# An antibody against the polar helices of a Bacteroidota lipoprotein

A surface rich in charged and polar side chains is already well served by water, which a binder must displace and replace with something better. The helical site on this cell-wall binding lipoprotein from Bacteroidota posed that problem to an antibody Fv. All structures and outcomes described here were computed, and none was measured in an assay.

Target sequence: MKKILFASILALSLFSCSENKSQHAPVVENAVDNAESSVSGAIKKNTRYSSREGNLVQEIYLELIKNDKTLQDLDLRIENIQKETETSISEYDDVIQKSETYYNDATVLSGSITDSITKKQIEKEIKASAEKYDVKTQTIRDLIAKIKANRTTLHDQYLVFKIRKTLPEIEKYQKAHPLKTDSLNQFINKQNKLLEELKNLK

Starting design: VH: QVQLQESGPGLVKPSETLSLTCTVSGGLVYNFKWSWIRQPPGKGLEWIGYITPSGRTYYNPSLRSRVTISVDTSKNQFSLKLSSVTAADTAVYYCARLQQGRSIFSAALDIWGQGTMVTVSS VL: DIQMTQSPSSLSASVGDRVTITCQASQDILDSLNWYQQKPGKAPKLLIYDADKLHTGVPSRFSGSGSGTDFTFTISSLQPEDIATYYCQQKLFTQITFGLGTKVDIK

In silico complex, binder last:
């Protein structure tokens, strides 16, 4: 926060649209100008309109927080816990999936047993082993479901936070870059004059 | 809440690769297992394969040599590639969520896309 | 591979009739059988999972029963909107197999 205000004072002095050189804005005005100028610069720097390029909400957010160590740390911690969540779930999923693969393959092989009594006994043993493992893993299933639900909630709440944080900044940009109607009206008048000339040609 | 939308070309030439994408909305692609199913005109449903959150894939043995299913977490999508297609691969292709049942070994296809017709023709 | 034999392949019944469809697995699949409804030109919808569990939002006239190798799907009182093809499907372990379907029509 203090670092943003200090750096912005120098930058805004150089980019003031109404003034050419030396700019001596009050500290309060420089803080506001720095925030608006910095975010306005990030919006202007977005040189691609394609959805294939980055995300403007994220770009504005990163600019807003670039001198806020607390929010920078939070952003990193959220990124890290999402990666750690993927790893933790993957470890348990891997064991369960290897177990599924084994039971599937054992079942397929048991179908090739020619002695019908032995075949049925082995099929029974496979299913009994699978059912025992299913009971043993009931608690893990509930814990994984909670972890997945929290992953979704964290994703949603952080997106909402970032949108709410950045929405005022796009609104400030829009106010600072009003769409002017007078030049458009003048151009429409030029178009209408040509249309009237064509209509009156013999 | 979770919604699925198939996309891809409706016409594919013989011997080429059929490529489809399923876009997931209202949910995160890495939270669930995802499956592709197809239905030739006037015929029953045929399971193609599924992919798990960890990236493990399981395929119908009759298609296994030609099928690849993958996930793109950055786009919240999963995809199907079926190589060396013939007229027999003409079908409506569905993407679906494979939801674990009561047992860790059972599951059901509880959410389906609308389906996309793919015709294999010269 | 586990084979699913679904019977009958088609049936016609009157509104209000009880309709029964069966599905038989070539091996014990425990309770790992699901039932789907597919209306013409539409994607399938899950009706019943794990043999007898009603999926959210499915009318109570639909039910399922069975375990092991023999499974039954029932519509207690057939309605006009129930014209569809019904599929059973097993998923035990890593493989998924559908029955061939049962087309249900109104007389």

Numbering is sequential along each chain, not by an antibody scheme. Antibody residues are labeled heavy or light; all others belong to the target. Each variant was made from, and compared with, the incumbent, the best design so far.

## 1. Heavy 28 and 105

The first variant changed heavy leucine 28 to phenylalanine in CDR-H1 and heavy phenylalanine 105 to tryptophan in CDR-H3. The leucine lay against Thr152 and His155, the phenylalanine among Glu100, Tyr103, Ala130, Tyr133 and Asp134.

Predicted binding was stronger, and this became the incumbent. Heavy Phe28 touched only His155, while heavy Trp105 exchanged Asp134 for Ser99 and hydrogen-bonded to the Ala130 backbone. An indole offers both a broad face and a donor, which may explain the gain, though neither mutation was tested alone.

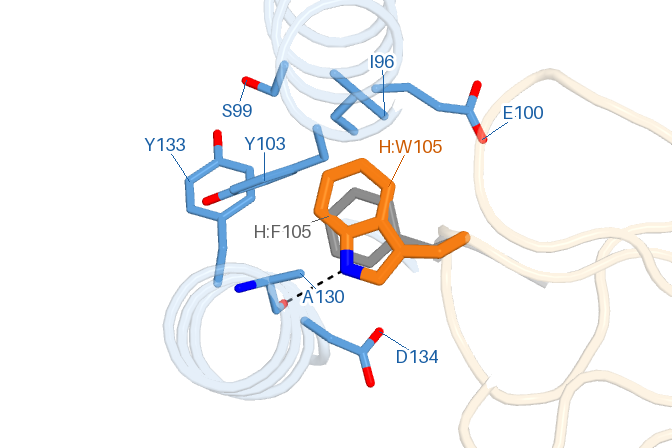
Heavy phenylalanine 105 (gray) to tryptophan (orange), with the target's Glu100, Tyr103, Ala130 and Tyr133 (blue). Throughout, dashed lines are the polar contacts of just the one model drawn; the discussion ignores those that don't recur across predictions.

## 2. Heavy 52 and 58

In CDR-H2, heavy threonine 52 to isoleucine accompanied heavy tyrosine 58 to histidine. The threonine rested on Gln97, and the tyrosine hydrogen-bonded to Thr101.

The prediction hardly moved. Isoleucine kept the Gln97 contact and histidine bonded to that residue, perhaps offsetting the Gln97 bonds lost by heavy Ser54 and heavy Arg56.

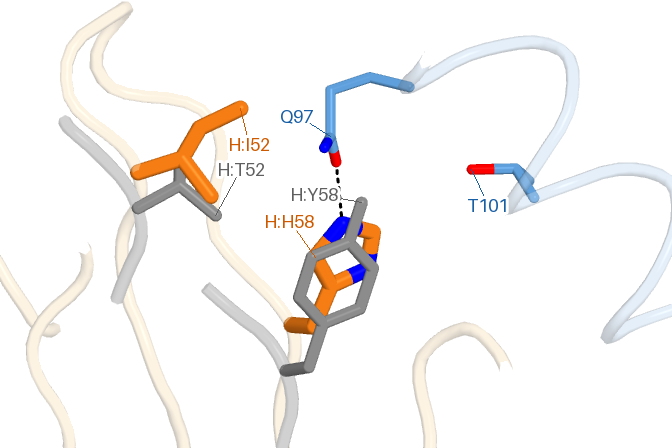
Heavy threonine 52 to isoleucine and heavy tyrosine 58 to histidine, near Gln97 and Thr101.

## 3. Heavy 104 and light 95

Heavy isoleucine 104 to asparagine replaced a side chain lying against Tyr133, Asp134 and Arg141. Light glutamine 95 to asparagine, in CDR-L3, shortened one that grazed Asn104.

The variant was computed to be neutral. Heavy Asn104 hydrogen-bonded to Asp134, Thr137 and Arg141, plausibly just repaying the cost of burying an amide. Light 95 remained peripheral.

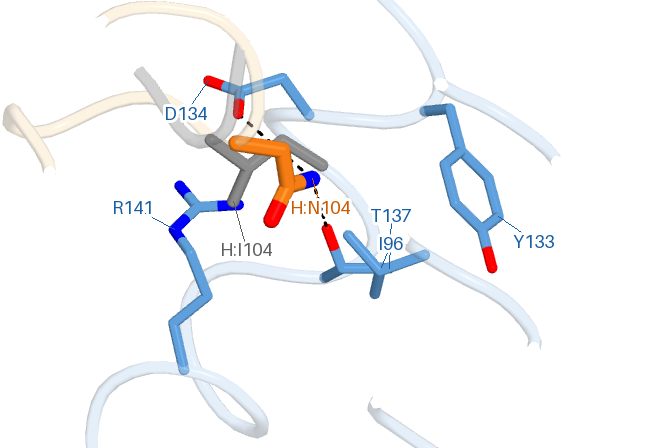
Heavy isoleucine 104 to asparagine, among Asp134, Thr137 and Arg141.

## 4. Heavy 56 and light 94

Heavy arginine 56 to isoleucine was paired with light threonine 94 to aspartate. The arginine formed a salt bridge with Asp94 and bonded to Gln97, but sat near the positive Lys98. The threonine touched Glu100 and bonded to Asn104.

Predicted binding was essentially unchanged. Isoleucine settled against Asp93 and Gln97, and the aspartate bonded to Thr101. Relief from Lys98 repulsion may have balanced the lost salt bridge.

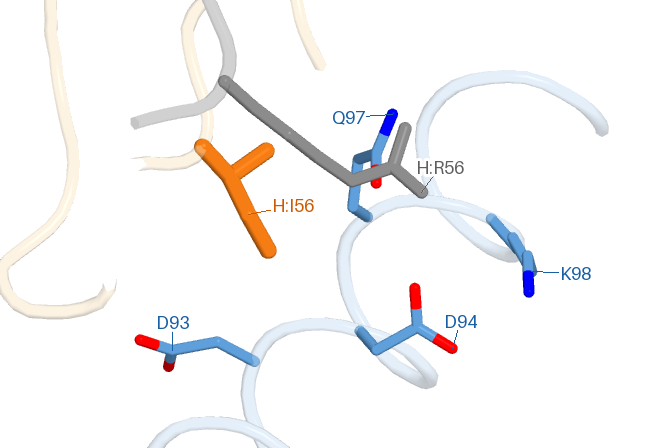
Heavy arginine 56 to isoleucine, beside Asp93, Asp94, Gln97 and Lys98.

## 5. Heavy 31 and 58

Heavy asparagine 31 to glutamate and heavy tyrosine 58 to threonine replaced hydrogen-bond partners of Arg151 and Thr101, respectively.

This variant came out level in the prediction. Glutamate bonded to Thr152 without forming a salt bridge, and threonine made no lasting contact, suggesting that the tyrosine was dispensable.

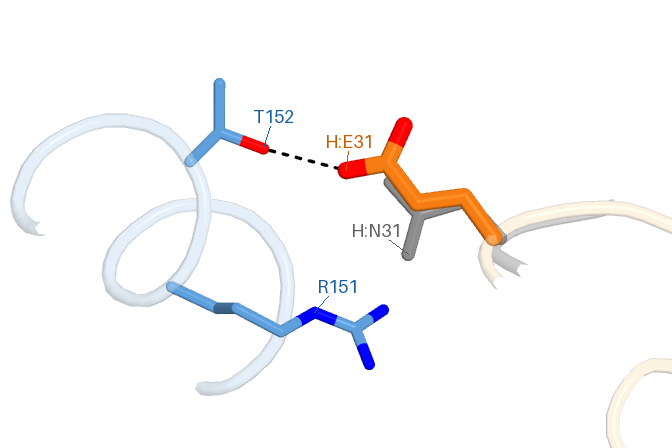
Heavy asparagine 31 to glutamate, near Arg151 and Thr152.

## 6. Heavy 56 and 58

Heavy arginine 56 to isoleucine returned with heavy tyrosine 58 to phenylalanine, at the positions linked to Asp94, Gln97 and Thr101.

Predicted binding held steady. Both new side chains leaned on Gln97, so nonpolar contact apparently served as well as the polar links.

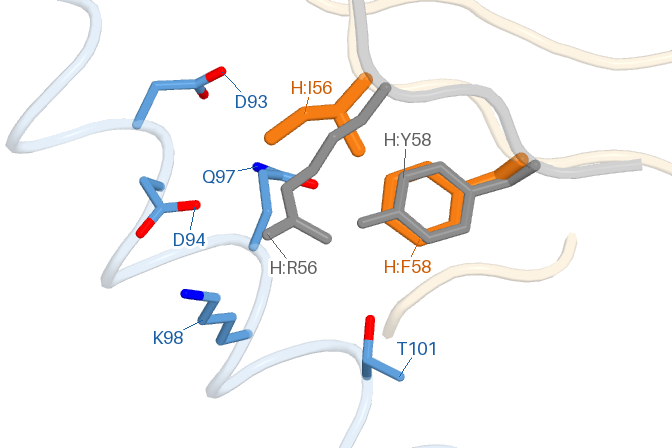
Heavy arginine 56 to isoleucine and heavy tyrosine 58 to phenylalanine, around Asp94, Gln97 and Thr101.

## 7. Heavy 31 and light 94

Heavy asparagine 31 to tyrosine and light threonine 94 to histidine put rings where hydrogen bonds had reached Arg151 and Asn104, respectively.

No clear difference was computed. Tyrosine lay against Arg151, but heavy Tyr30 lost that contact; histidine added Thr101 but gave up the Asn104 bond. The exchanges probably canceled.

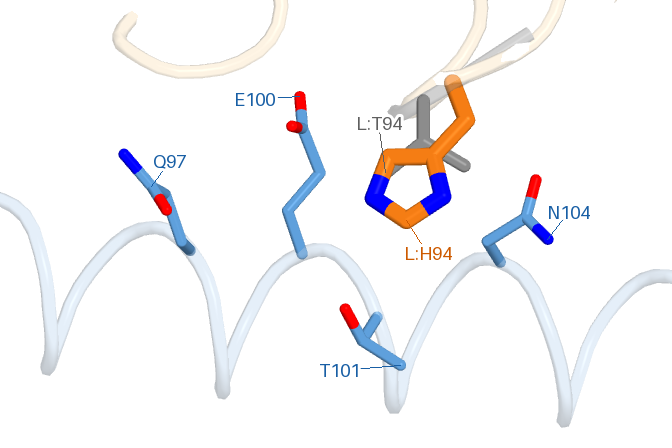
Light threonine 94 to histidine, beside Glu100, Thr101 and Asn104.

## 8. Light 28 and 94

Light aspartate 28 to glutamine, in CDR-L1, joined light threonine 94 to lysine. The aspartate's backbone bonded to Lys127, and the threonine met Glu100 and Asn104.

The variant was predicted to bind more weakly. Glutamine kept the backbone bond, while lysine touched Glu100, Thr101 and Asn104 without a salt bridge or hydrogen bond. Aspartate and histidine had also lacked the Asn104 bond, so likelier causes were an unpaired lysine or the removal of negative charge near Lys127.

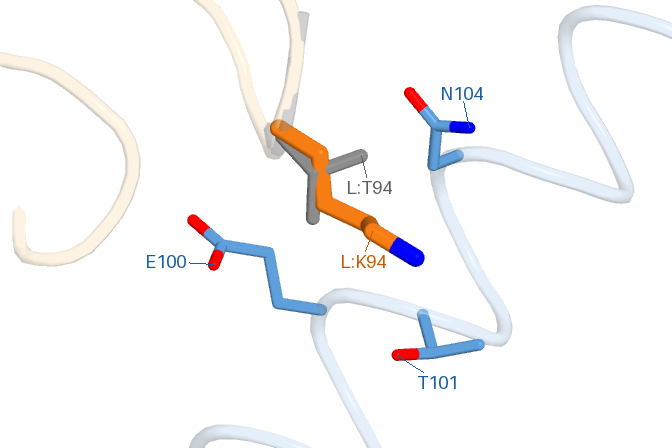
Light threonine 94 to lysine, facing Glu100, Thr101 and Asn104.

## 9. Heavy 30 and light 93

Heavy tyrosine 30 to alanine removed a ring from Arg151. Light phenylalanine 93 to isoleucine removed another from among Glu100, Tyr103, Asn104, Lys127 and Ala130.

The pair was computed to be highly unfavorable, and the complex could no longer be modeled reliably. One or both rings probably anchored it, with the widely engaged phenylalanine a natural suspect.

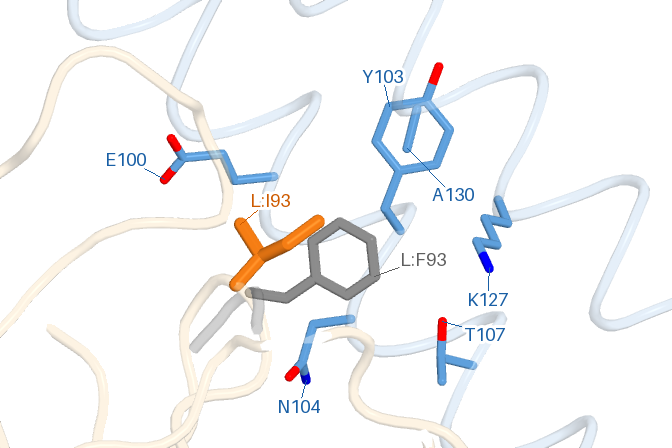
Light phenylalanine 93 to isoleucine, with Tyr103, Asn104, Lys127 and Ala130.

## 10. Heavy 53 and light 27

Heavy proline 53 to leucine altered a residue with no lasting target contact. Light glutamine 27 to lysine altered one that brushed Thr107, Ser110, Glu123 and Lys127.

This variant came out ahead in the prediction and became the incumbent. Leucine reached Ile89 and Asp93, and heavy Thr52 gained a bond to Asp93, while lysine only skimmed Thr107 and Gly111. New hydrophobic contact with Ile89 was a plausible cause, although the mutations were not separated.

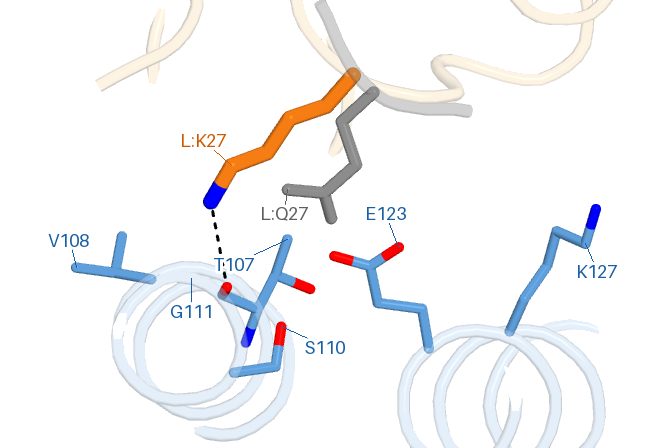
Light glutamine 27 to lysine, near Thr107, Gly111 and Lys127.

## 11. Heavy 30 and 31

Heavy tyrosine 30 to phenylalanine came with heavy asparagine 31 to methionine. The tyrosine lay on Arg151, while the asparagine now touched Lys148 and bonded to Thr152.

The variant was predicted to bind more tightly and took over as incumbent. Phenylalanine added Glu86 and Ile89. Methionine kept a backbone bond to Lys148 and lay along Lys148 and Arg151. Together they likely profited from covering Ile89 and the hydrocarbon stems of these basic residues.

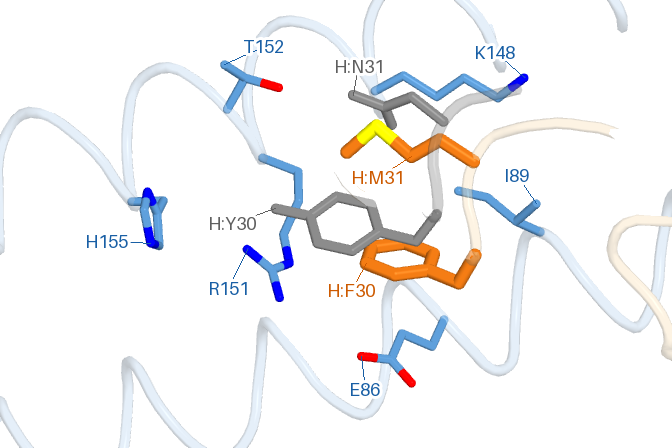
Heavy tyrosine 30 to phenylalanine and heavy asparagine 31 to methionine, with Glu86, Ile89, Lys148 and Arg151.

## 12. Light 92 and 95

Light leucine 92 to tyrosine and light glutamine 95 to threonine changed residues that grazed Asn104, the leucine also brushing Lys127.

Predicted binding stayed about the same. Both replacements remained marginal, and a new salt bridge from light Asp28 to Lys127 brought no evident benefit.

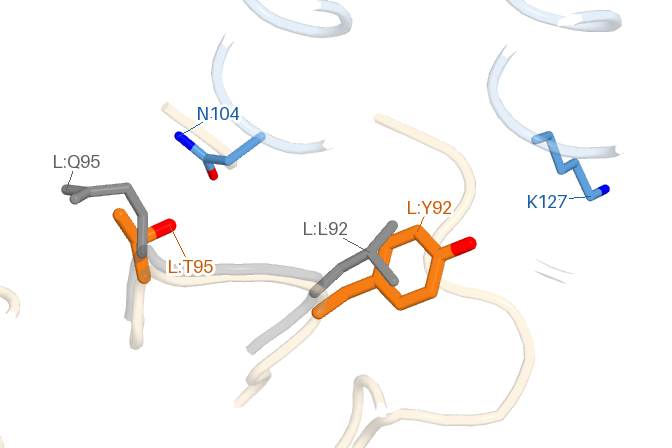
Light leucine 92 to tyrosine and light glutamine 95 to threonine, near Asn104 and Lys127.

## 13. Heavy 33 and light 95

Heavy lysine 33 to phenylalanine replaced a residue loosely touching Asp93, Gln97 and Glu100. Light glutamine 95 to threonine, at the edge of Asn104, accompanied it.

The prediction was a tie. The ring met Asp93, perhaps gaining only what was lost by removing a positive charge near acids.

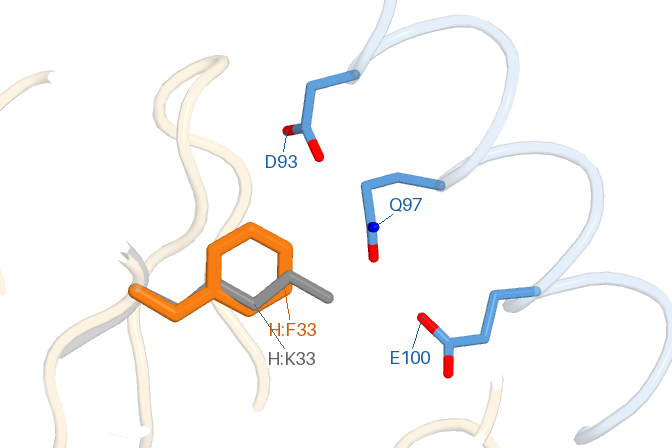
Heavy lysine 33 to phenylalanine, facing Asp93, Gln97 and Glu100.

## 14. Heavy 32 and light 95

Heavy phenylalanine 32 to tyrosine, at a position without persistent target contact, was combined with light glutamine 95 to threonine beside Asn104.

The computed effect was negligible. Contacts were unaltered, and the added hydroxyl found no target partner.

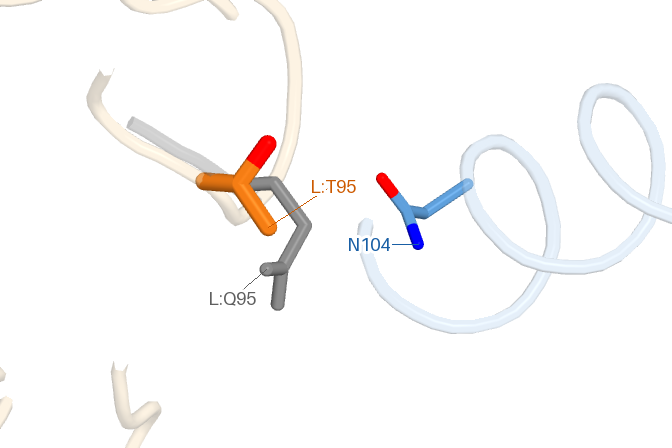
Light glutamine 95 to threonine, beside Asn104.

## 15. Heavy 33 and light 92

Heavy lysine 33 to phenylalanine was tried with light leucine 92 to tyrosine. The originals skirted Asp93, Gln97 and Glu100, and Asn104 and Lys127, respectively.

Neither design led in the prediction. Phenylalanine covered Asp93 and Gln97, and tyrosine brushed Lys127 and Glu131, polar surfaces that seemingly offered these rings little.

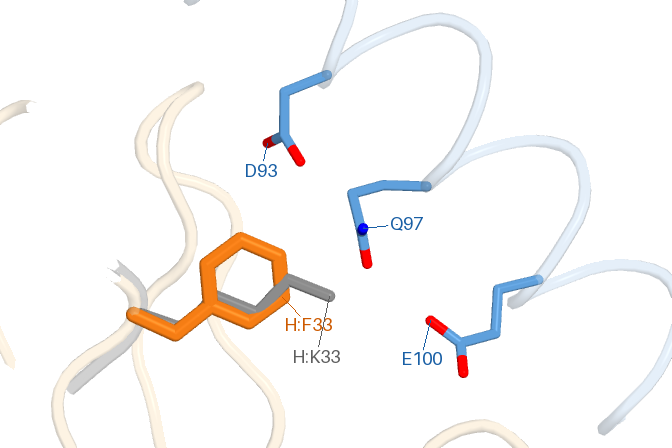
Heavy lysine 33 to phenylalanine, with Asp93, Gln97 and Glu100.

## 16. Heavy 54 and 104

Heavy serine 54 to valine was coupled with heavy isoleucine 104 to phenylalanine. The serine touched Ser90 and Asp94 and hydrogen-bonded to Asp93; the isoleucine lay among Ile96, Tyr133, Asp134 and Arg141.

Predicted binding was weaker. Phenylalanine spread to Glu100, Tyr103 and Ala130, but valine kept only Ser90, and heavy Thr52 also lost its Asp93 bond. Stripping that carboxylate of partners, or crowding heavy Trp105, could explain the decline.

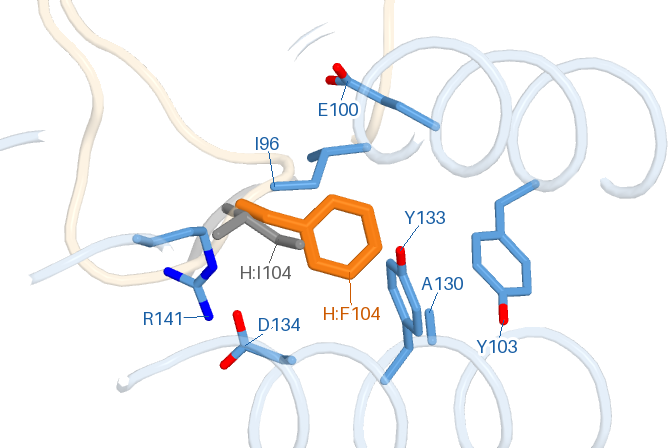
Heavy isoleucine 104 to phenylalanine, among Ile96, Tyr103, Tyr133 and Arg141.

## What the site asked of a binder

The best design was variant 11, which also carried the mutations of variants 1 and 10. It came out far ahead of the start in the prediction, with a confidently modeled interface.

Final design: VH: QVQLQESGPGLVKPSETLSLTCTVSGGFVFMFKWSWIRQPPGKGLEWIGYITLSGRTYYNPSLRSRVTISVDTSKNQFSLKLSSVTAADTAVYYCARLQQGRSIWSAALDIWGQGTMVTVSS VL: DIQMTQSPSSLSASVGDRVTITCQASKDILDSLNWYQQKPGKAPKLLIYDADKLHTGVPSRFSGSGSGTDFTFTISSLQPEDIATYYCQQKLFTQITFGLGTKVDIK

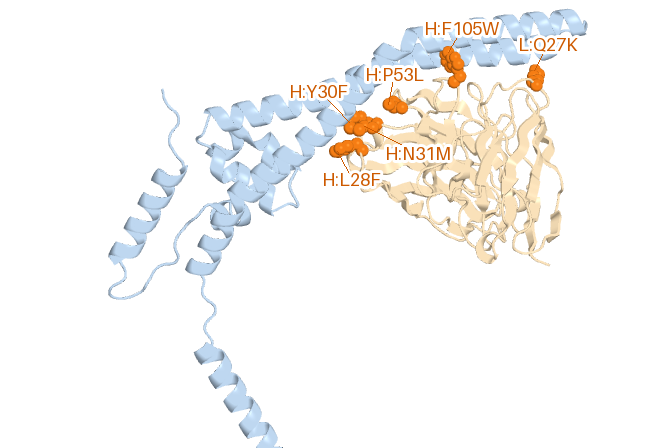
The final complex, with the target pale blue, the antibody pale orange and the side chains changed from the start as orange spheres.

Because mutations came in pairs, individual credit remained inferential. The predictions favored aromatics around Tyr103 and Ala130: tryptophan at heavy 105 and phenylalanine at light 93. They also favored nonpolar cover from Ile89 to His155, supplied by heavy Phe28, Phe30, Met31 and Leu53. The best design held Asp93 through the small hydroxyl residues heavy Thr52 and Ser54, paired light Lys91 with Glu100, and placed light Lys27 at the rim.

Heavy 56 and 58 and light 92 and 95 tolerated replacement, and heavy 104 accepted asparagine. The predictions argued against removing the rings at heavy 30 and light 93 together, combining light Gln28 with light Lys94, or combining heavy Val54 with heavy Phe104.